The starting design is a 72-residue minibinder that lays its first and third helices against a mostly helical patch on the delta subunit of ATP synthase F1 from Clostridiaceae.

Target sequence: MAKLVSKVYGDALFEEALERQEVDALFEEVKSLQAVFVNNQDLAGLLDNPKIGKEEKNGIIQEVFGGRVSETLMGFLTVIVEKGRQKEINAICEYFINTVKEYKKIGVAYVTSAVELKEEQKAQLLGKTAWHNQLSGV

Starting binder: DLKKAILGILERFSDRIKKSGNPDLIKRYDELYSEVTNNPDFTEKDFKKFLRAIRRLMDDLEKDEEEKAKAQ

Backbone model:
């Protein structure tokens, strides 16, 4: 399977960002999130410690990012920890950032074709109700 | 606020550290908490320093818990 964890999680976040009309806000938030993890390897180390429970890891995430990022991104981080994908956070962020950059480059052309593309995007989003549903097979 | 984040993390592990009954771990926890609270100009460098100290404290708590489990 050429499908990477970063692609599955990054696509899920991007589709949610589109649905909530939060693409620009989440773009800035995810860049900041990635910078924190890149510059603070001990944060990743705490989250990767198997003897620290998932509730304790969620507490760490809440203390570092709570009130600094949207509830959308906070919920996404909680699912990443719940699914044991905390090692993939940097790759997921990078994938999402690149997806948004490509979206912005295509934005002018997409607006001129919006009617046809909107229907296709709606079909892709129909199965989404919560982060857990989108990521249950990953 | 980076200082508040570090204090919040420390407070979430307080009960687990105290329940260890290990005087060295408890002393290290108390010293860390005091050092953070008494830092008036908390910087990003301090955040990295204290995250590292917390990680090391939790690693040592894990070892203490494993040793006690073996003794049972």
């Amino acid at each position: 399977m050429a499908k990477l964890v970063s692609k599955v999680y990054g696509d899920a976040l991007f589709e949610e960002a589109l649905e909530r009309q939060e693409v620009d806000a989440l773009f800035e938030e995810v860049k900041s999130l990635q910078a924190v993890f890149v510059n603070n390897q001990d944060l990743a180390g705490l989250l990767d410690n198997p003897k620290i429970g998932k509730e304790e890891k969620n507490g760490i995430i809440q203390e570092v990012f709570g009130g600094r990022v949207s509830e959308t991104l906070m919920g996404f981080l909680t699912v990443i920890v719940e699914k044991g994908r905390q090692k993939e956070i940097n790759a997921i962020c990078e994938y999402f950032i690149n997806t948004v950059k490509e979206y912005k480059k295509i934005g002018v052309a997409y607006v001129t074709s919006a009617v046809e593309l909107k229907e296709e995007q709606k079909a892709q989003l129909l199965g989404k109700t919560a982060w857990h549903n989108q990521l249950s097979g990953v | 606020d980076l200082k508040k984040a570090i204090l919040g993390i420390l407070e979430r592990f307080s009960d687990r550290i105290k329940k260890s009954g290990n005087p060295d771990l408890i002393k290290r926890y108390d010293e860390l908490y005091s050092e953070v609270t008494n830092n008036p100009d908390f910087t990003e460098k301090d955040f990295k320093k204290f995250l590292r100290a917390i990680r090391r404290l939790m690693d040592d708590l894990e070892k203490d818990e494993e040793e006690k489990a073996k003794a049972q």

On helix 1, I9 and F13 meet target I60, while R12 and R16 form salt bridges with target E63 and E56. On helix 3, F47, K48 and L51 gather around target N39 and N40. Further along, I54, R55 and M58 rest against target L46, with R55 also pairing with target D42.

All structures and outcomes here are computed, and no experiment supports them. Each design is built from and compared with the template, the best design so far. Residues belong to the binder unless labelled as the target's.

The first design makes two replacements on helix 3, R52K and D59N. R52 lies against target D42, and D59 grazes target N49. Predicted binding goes up, and both replacements enter the template. The new side chains keep the old partners, while E62 gains a hydrogen bond to target N49 and E66 a salt bridge to target K51. Removing a negative charge may help this end of the helix settle, but the two replacements cannot be credited separately.

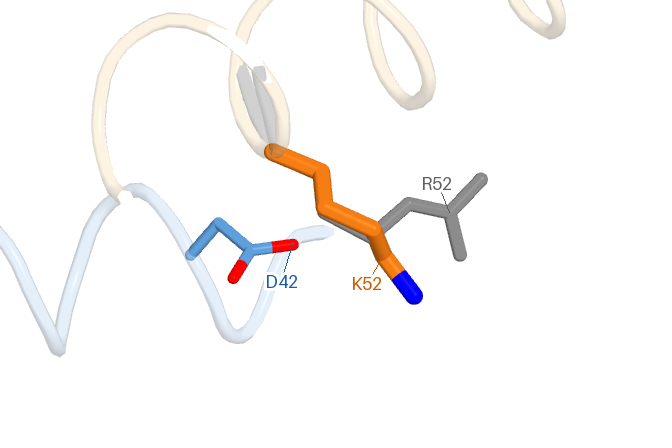
R52K beside target D42, with the old side chain in gray, the new one in orange and target residues in blue. Throughout, dashed lines are the polar contacts of just the one model drawn; a bond that most other predictions lack is treated as absent in the text.

G8E adds an acidic side chain to helix 1, where the glycine only brushes target E63. Modelled engagement is greatly reduced, and no reliable binding arrangement emerges. A glutamate here would probably both crowd and repel the target's carboxylate.

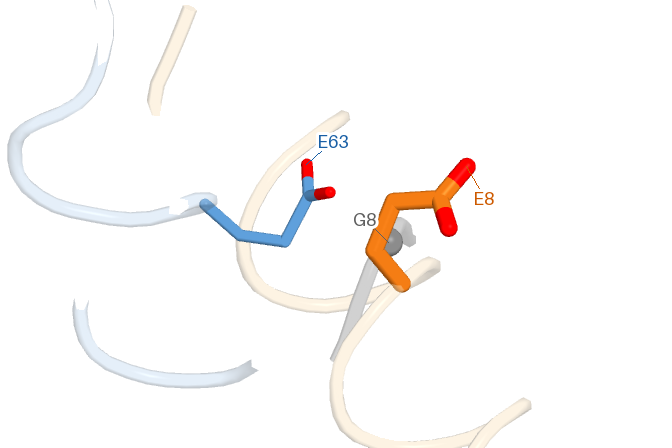
G8E with target E63.

L51V shortens a helix 3 leucine that rests against target N40. The predicted outcome is a large loss. The valine contacts target D42 and L43 in place of N40. Shorter and branched close to the backbone, it may seat the helix differently, and it also favors helical structure less than leucine does.

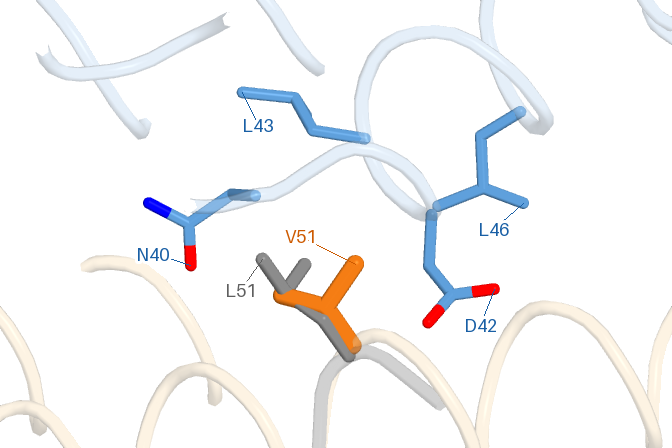
L51V among target N40, D42, L43 and L46.

The next design combines R12W and E62D. R12 lies along target G59 and pairs with target E63, while E62 hydrogen-bonds to target N49 and touches target K51. A loss of affinity is predicted. D62 keeps those contacts and adds a backbone hydrogen bond to target K51. W12 lies against target E55, E56 and G59, and both R12 and R16 lose their salt bridges. Poorer charge pairing with this acidic helix is the likelier cause, though the aspartate may contribute.

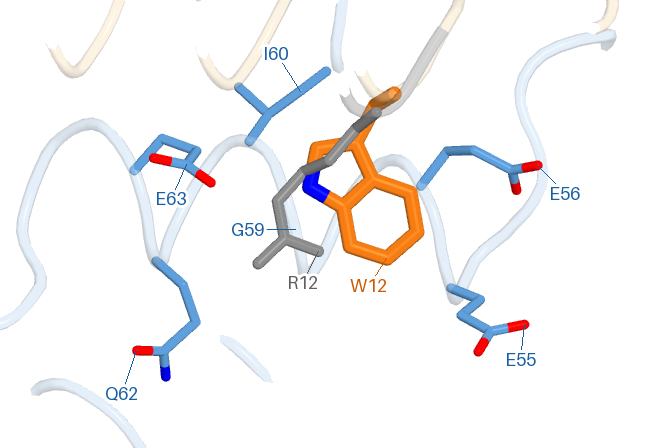
R12W near target E55, E56, G59 and E63.

A5L enlarges a helix 1 residue that skims target E63 and V64, and M58V shrinks a helix 3 residue that sits against target L46. The pair sharply weakens predicted affinity. L5 reaches target E63, V64 and R68, and V58 touches target L46 and I52. However, I9 loses target E63, F47 loses target V64, and I54 loses target L46. The new contacts seem to come at the expense of the fit elsewhere.

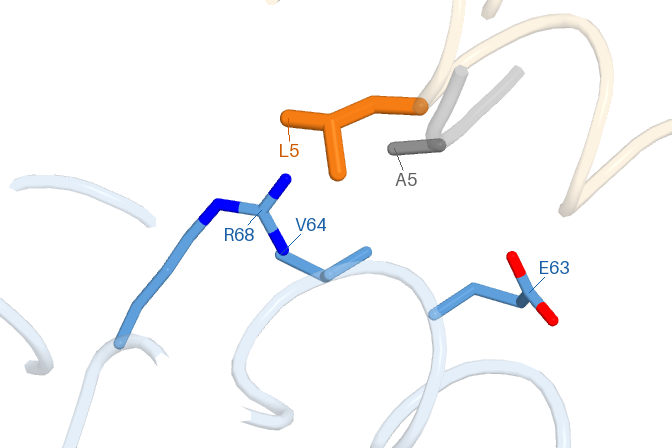
A5L with target E63, V64 and R68.

K4Q replaces a helix 1 lysine in marginal contact with target E63, and E62L replaces the glutamate that meets target N49 and K51. Predicted binding stays about where it was, and the template is kept. Q4 remains peripheral, L62 lies against target K51, and N59 takes over the hydrogen bond to target N49. That handover suggests position 62 need not be polar.

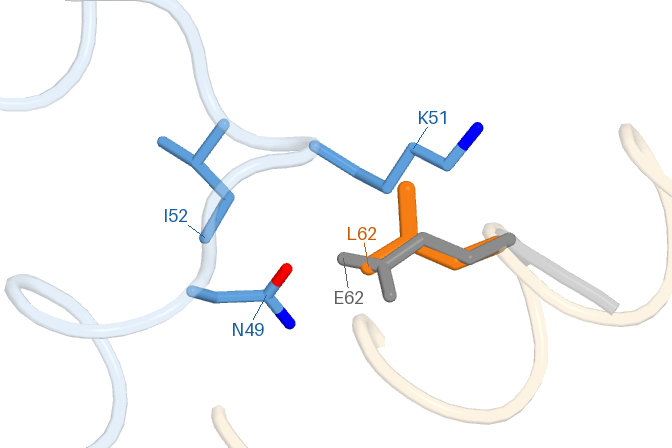
E62L beside target N49, K51 and I52.

R55P and E62A both fall on helix 3. R55 spans target D42, G45 and L46 and pairs with the aspartate, while E62 meets target N49 and K51. Modelled engagement falls far below the template's. A62 still touches target K51, and N59 bonds to target N49, but P55 retains only target L46, which I54 loses. Proline removes the salt bridge and lacks the amide hydrogen a helix relies on, so it is the more probable culprit.

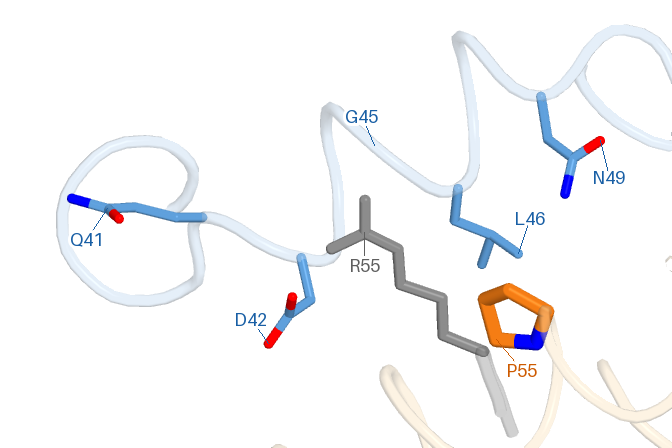
R55P with target D42, G45 and L46.

D1Q removes the side-chain charge from the binder's first residue, which lies outside the helix and just reaches target R68. The computed outcome is essentially no change, so the template stands. Q1 makes the same glancing contact. The distant hydrogen bond from E62 to target N49 disappears, suggesting that neither it nor the aspartate's charge matters much.

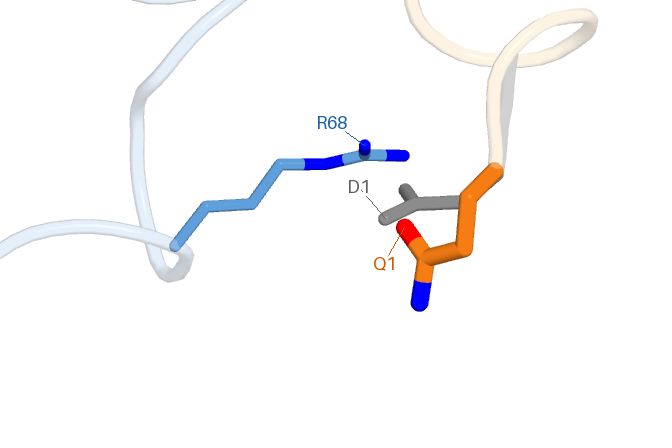
D1Q near target R68.

G8R and K48L alter the glycine beside target E63 and the helix 3 lysine that lies against target N39. A large loss of affinity is predicted, with no trustworthy placement of the binder. Arginine could in principle pair with the target glutamate, but there may be no room for it. Leucine may also be a poor neighbor for the polar asparagine, and the design cannot separate these explanations.

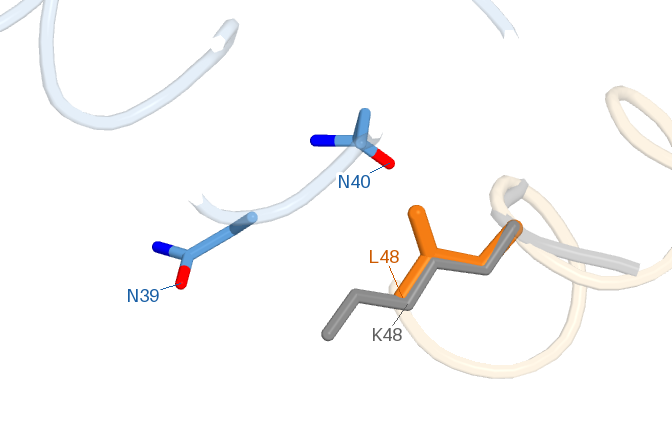
K48L laid onto the template's pose, with target N39 and N40.

Next come D1A, at the fringe near target R68, and M58Q, at the methionine resting on target L46. Together they greatly weaken modelled affinity. A1 makes no lasting contact, and Q58 touches target I52 in place of L46. On helix 1, F13 loses target E56 and I60, and R12 loses its close fit against target E63. Since position 1 tolerates glutamine, suspicion falls on placing a polar amide among the target's hydrophobic side chains.

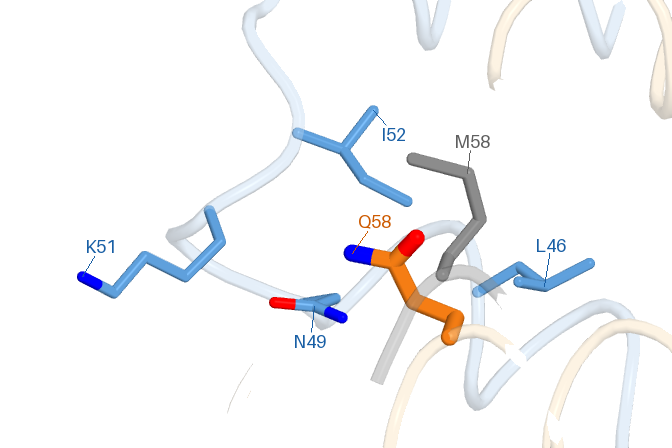
M58Q among target L46, N49, K51 and I52.

L2F and I9V both lie on helix 1, where L2 grazes target R68 and I9 nestles against target I60 and E63. Predicted binding goes down. Both new residues keep the same partners, R12 gains a hydrogen bond to the backbone of target G59, and E66 loses its salt bridge to target K51. These contacts do not clearly explain the decline, although valine may fill the space less completely.

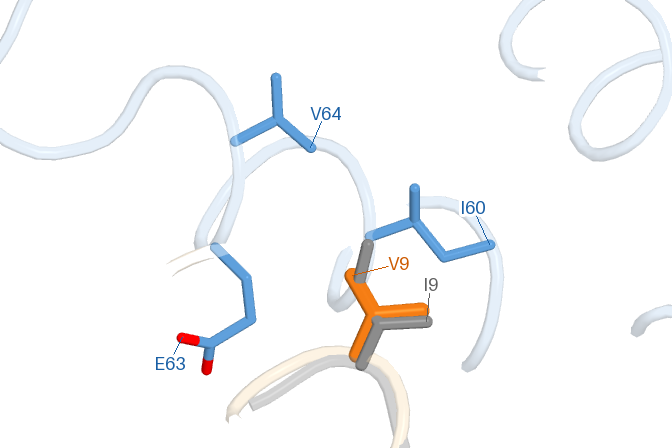
I9V with target I60, E63 and V64.

I9Y and K48Y put tyrosines in place of the isoleucine against target I60 and E63 and the lysine against target N39. Computed engagement is severely reduced, and the binder finds no convincing position. A rigid aromatic ring may be too bulky for the space I9 occupies, but either replacement could be responsible.

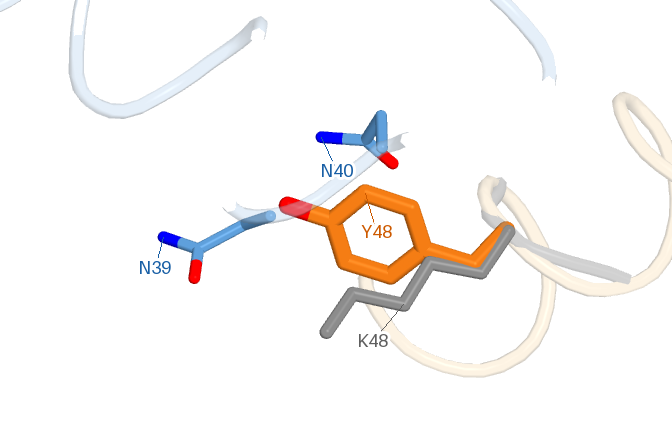
K48Y laid onto the template's pose, with target N39 and N40.

G8S adds a small polar side chain beside target E63, and K52R restores the original arginine where the lysine touches target D42. The predicted outcome is a heavy loss. S8 hydrogen-bonds to target E63 and R52 forms a salt bridge with target D42, yet I9 and R12 lose their close fit against target E63, and F13 loses target E56. The starting design accommodates R52, so the likelier explanation is that even serine nudges helix 1 out of place.

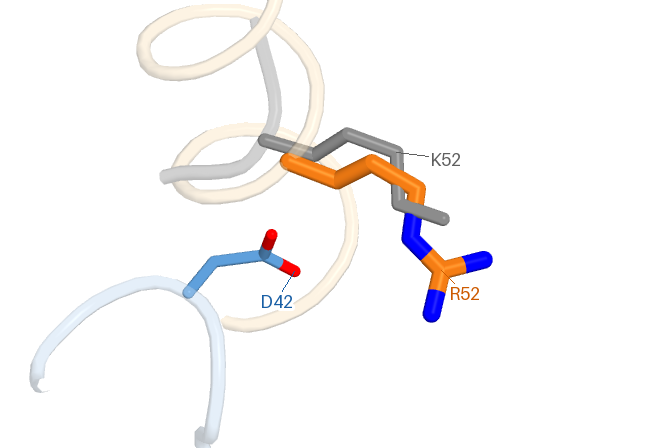
K52R beside target D42.

E62I places a branched hydrocarbon where the glutamate bonds to target N49 and touches target K51. A gain of affinity is predicted, and the replacement joins the template. I62 lies against target K51, N59 picks up the hydrogen bond to target N49, and the E66 salt bridge is lost. Isoleucine may suit the nonpolar stem of the target lysine. Leucine, tried alongside K4Q, makes similar contacts without a gain, so hydrophobicity alone may not account for the result.

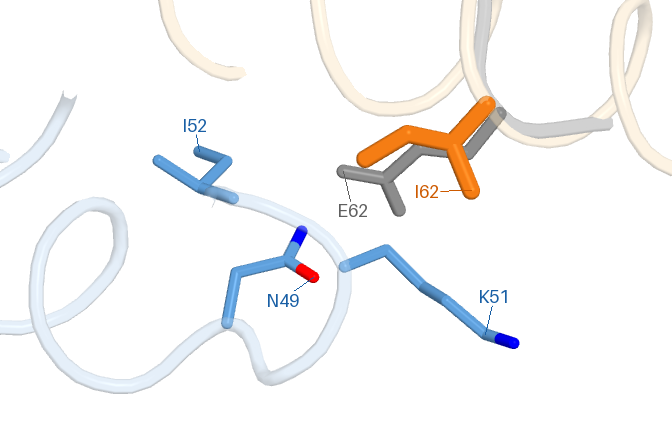
E62I beside target N49, K51 and I52.

R12S and R16A shorten the helix 1 arginines. R12 pairs with target E63, while R16 pairs with target E56 and hydrogen-bonds to the backbone of target K51. The replacements greatly weaken predicted affinity. S12 only skims target E56 and I60, and A16 has no stable partner. Contacts fade on helix 3 too, including the bond from N59 to target N49. The arginines together appear to anchor the binder to the target's acidic helix.

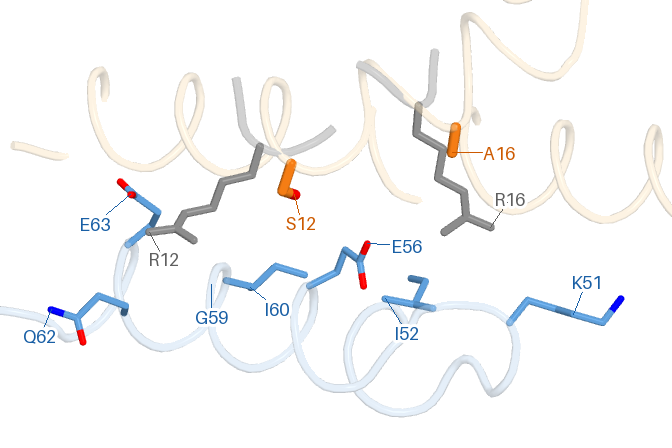
R12S and R16A facing target K51, E56, G59, I60 and E63.

F13H changes the helix 1 ring that sits among target I52, E56 and I60, and K52H changes the lysine against target D42. Predicted binding drops steeply. H52 hydrogen-bonds to target D42, but H13 retains only target I60, and helix 3 rearranges its contacts, with I54 losing target L46. A smaller, more polar ring probably covers the target isoleucines poorly, though H52 may share the blame.

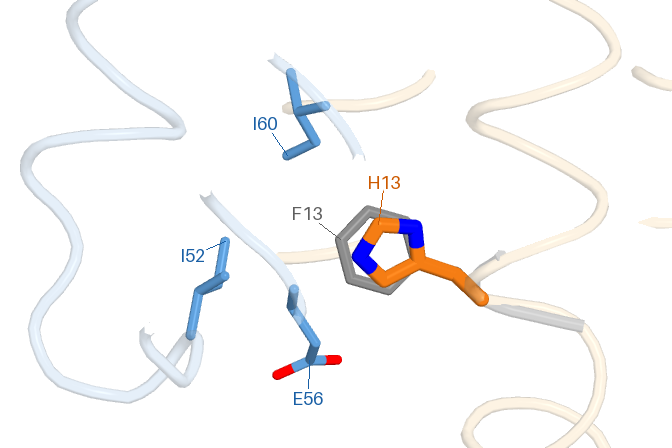
F13H with target I52, E56 and I60.

F13A removes that same ring from target I52, E56 and I60, while L51Y enlarges the leucine against target N40. Modelled engagement is far weaker, and no dependable complex is found. Alanine would plausibly leave a gap under one helix while tyrosine crowds the other.

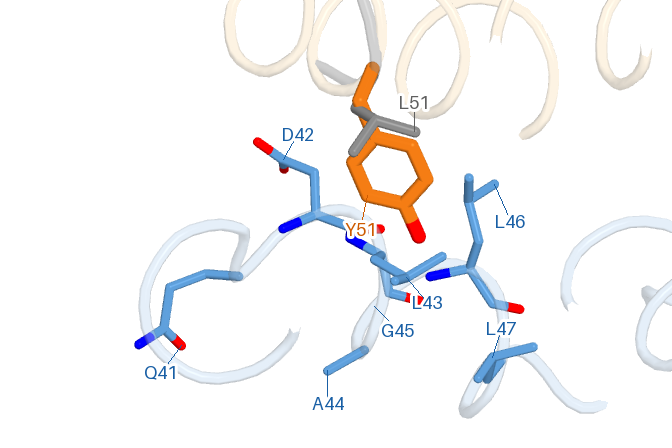
L51Y laid onto the template's pose, near target D42, L43 and L46.

K49A trims a helix 3 lysine that has no consistent contact with the target. The predicted outcome is no appreciable change, and the template is retained. A49 likewise stays clear of the target, as expected for a position outside the interface.

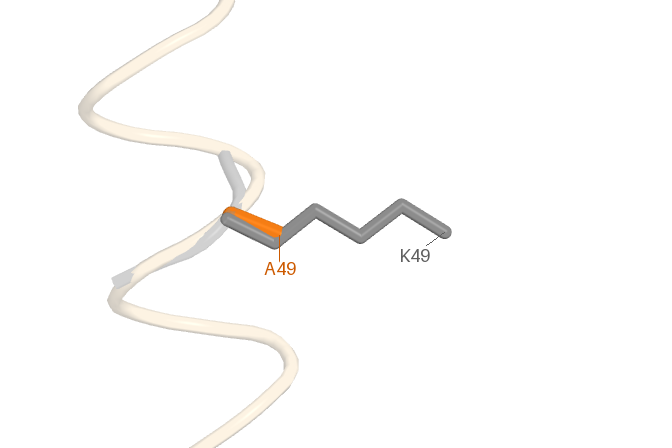
K49A, with no target residue close enough to be drawn.

The best design overall carries R52K, D59N and E62I. Its interface is modelled with confidence, and it is predicted to bind better than the starting design.

Final binder: DLKKAILGILERFSDRIKKSGNPDLIKRYDELYSEVTNNPDFTEKDFKKFLKAIRRLMNDLIKDEEEKAKAQ

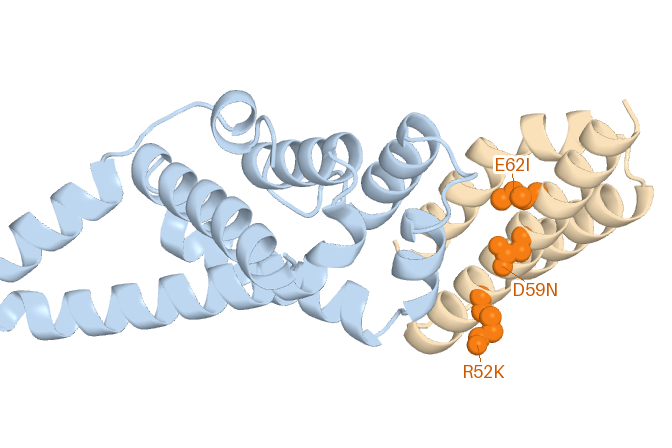
The whole final complex, with the target in pale blue, the binder in pale orange and the side chains that differ from the start as orange spheres.

For this target, the predictions favor a close-fitting hydrophobic center bordered by positive charges. I9 and F13 cover target I60, with F13 extending to target I52. I54 and M58 cover target L46, and F47 and L51 sit against target N40, where leucine is clearly preferred to valine. Around them, arginines at 12, 16 and 55 pair with target E63, E56 and D42, and lysines at 48 and 52 lie against target N39 and D42. At the target's N49–K51 loop, the favored combination is a neutral hydrogen-bonding residue at 59 and isoleucine at 62. Positions 1 and 49 appear more permissive.

The predictions disfavor a side chain at position 8, added bulk at 5 or 9, smaller or more polar residues in the hydrophobic center, removal of the arginines, and proline within helix 3. Many of these preferences rest on paired replacements and remain inferences. Across the designs, a new hydrogen bond or salt bridge appears to count for less than keeping both helices well seated.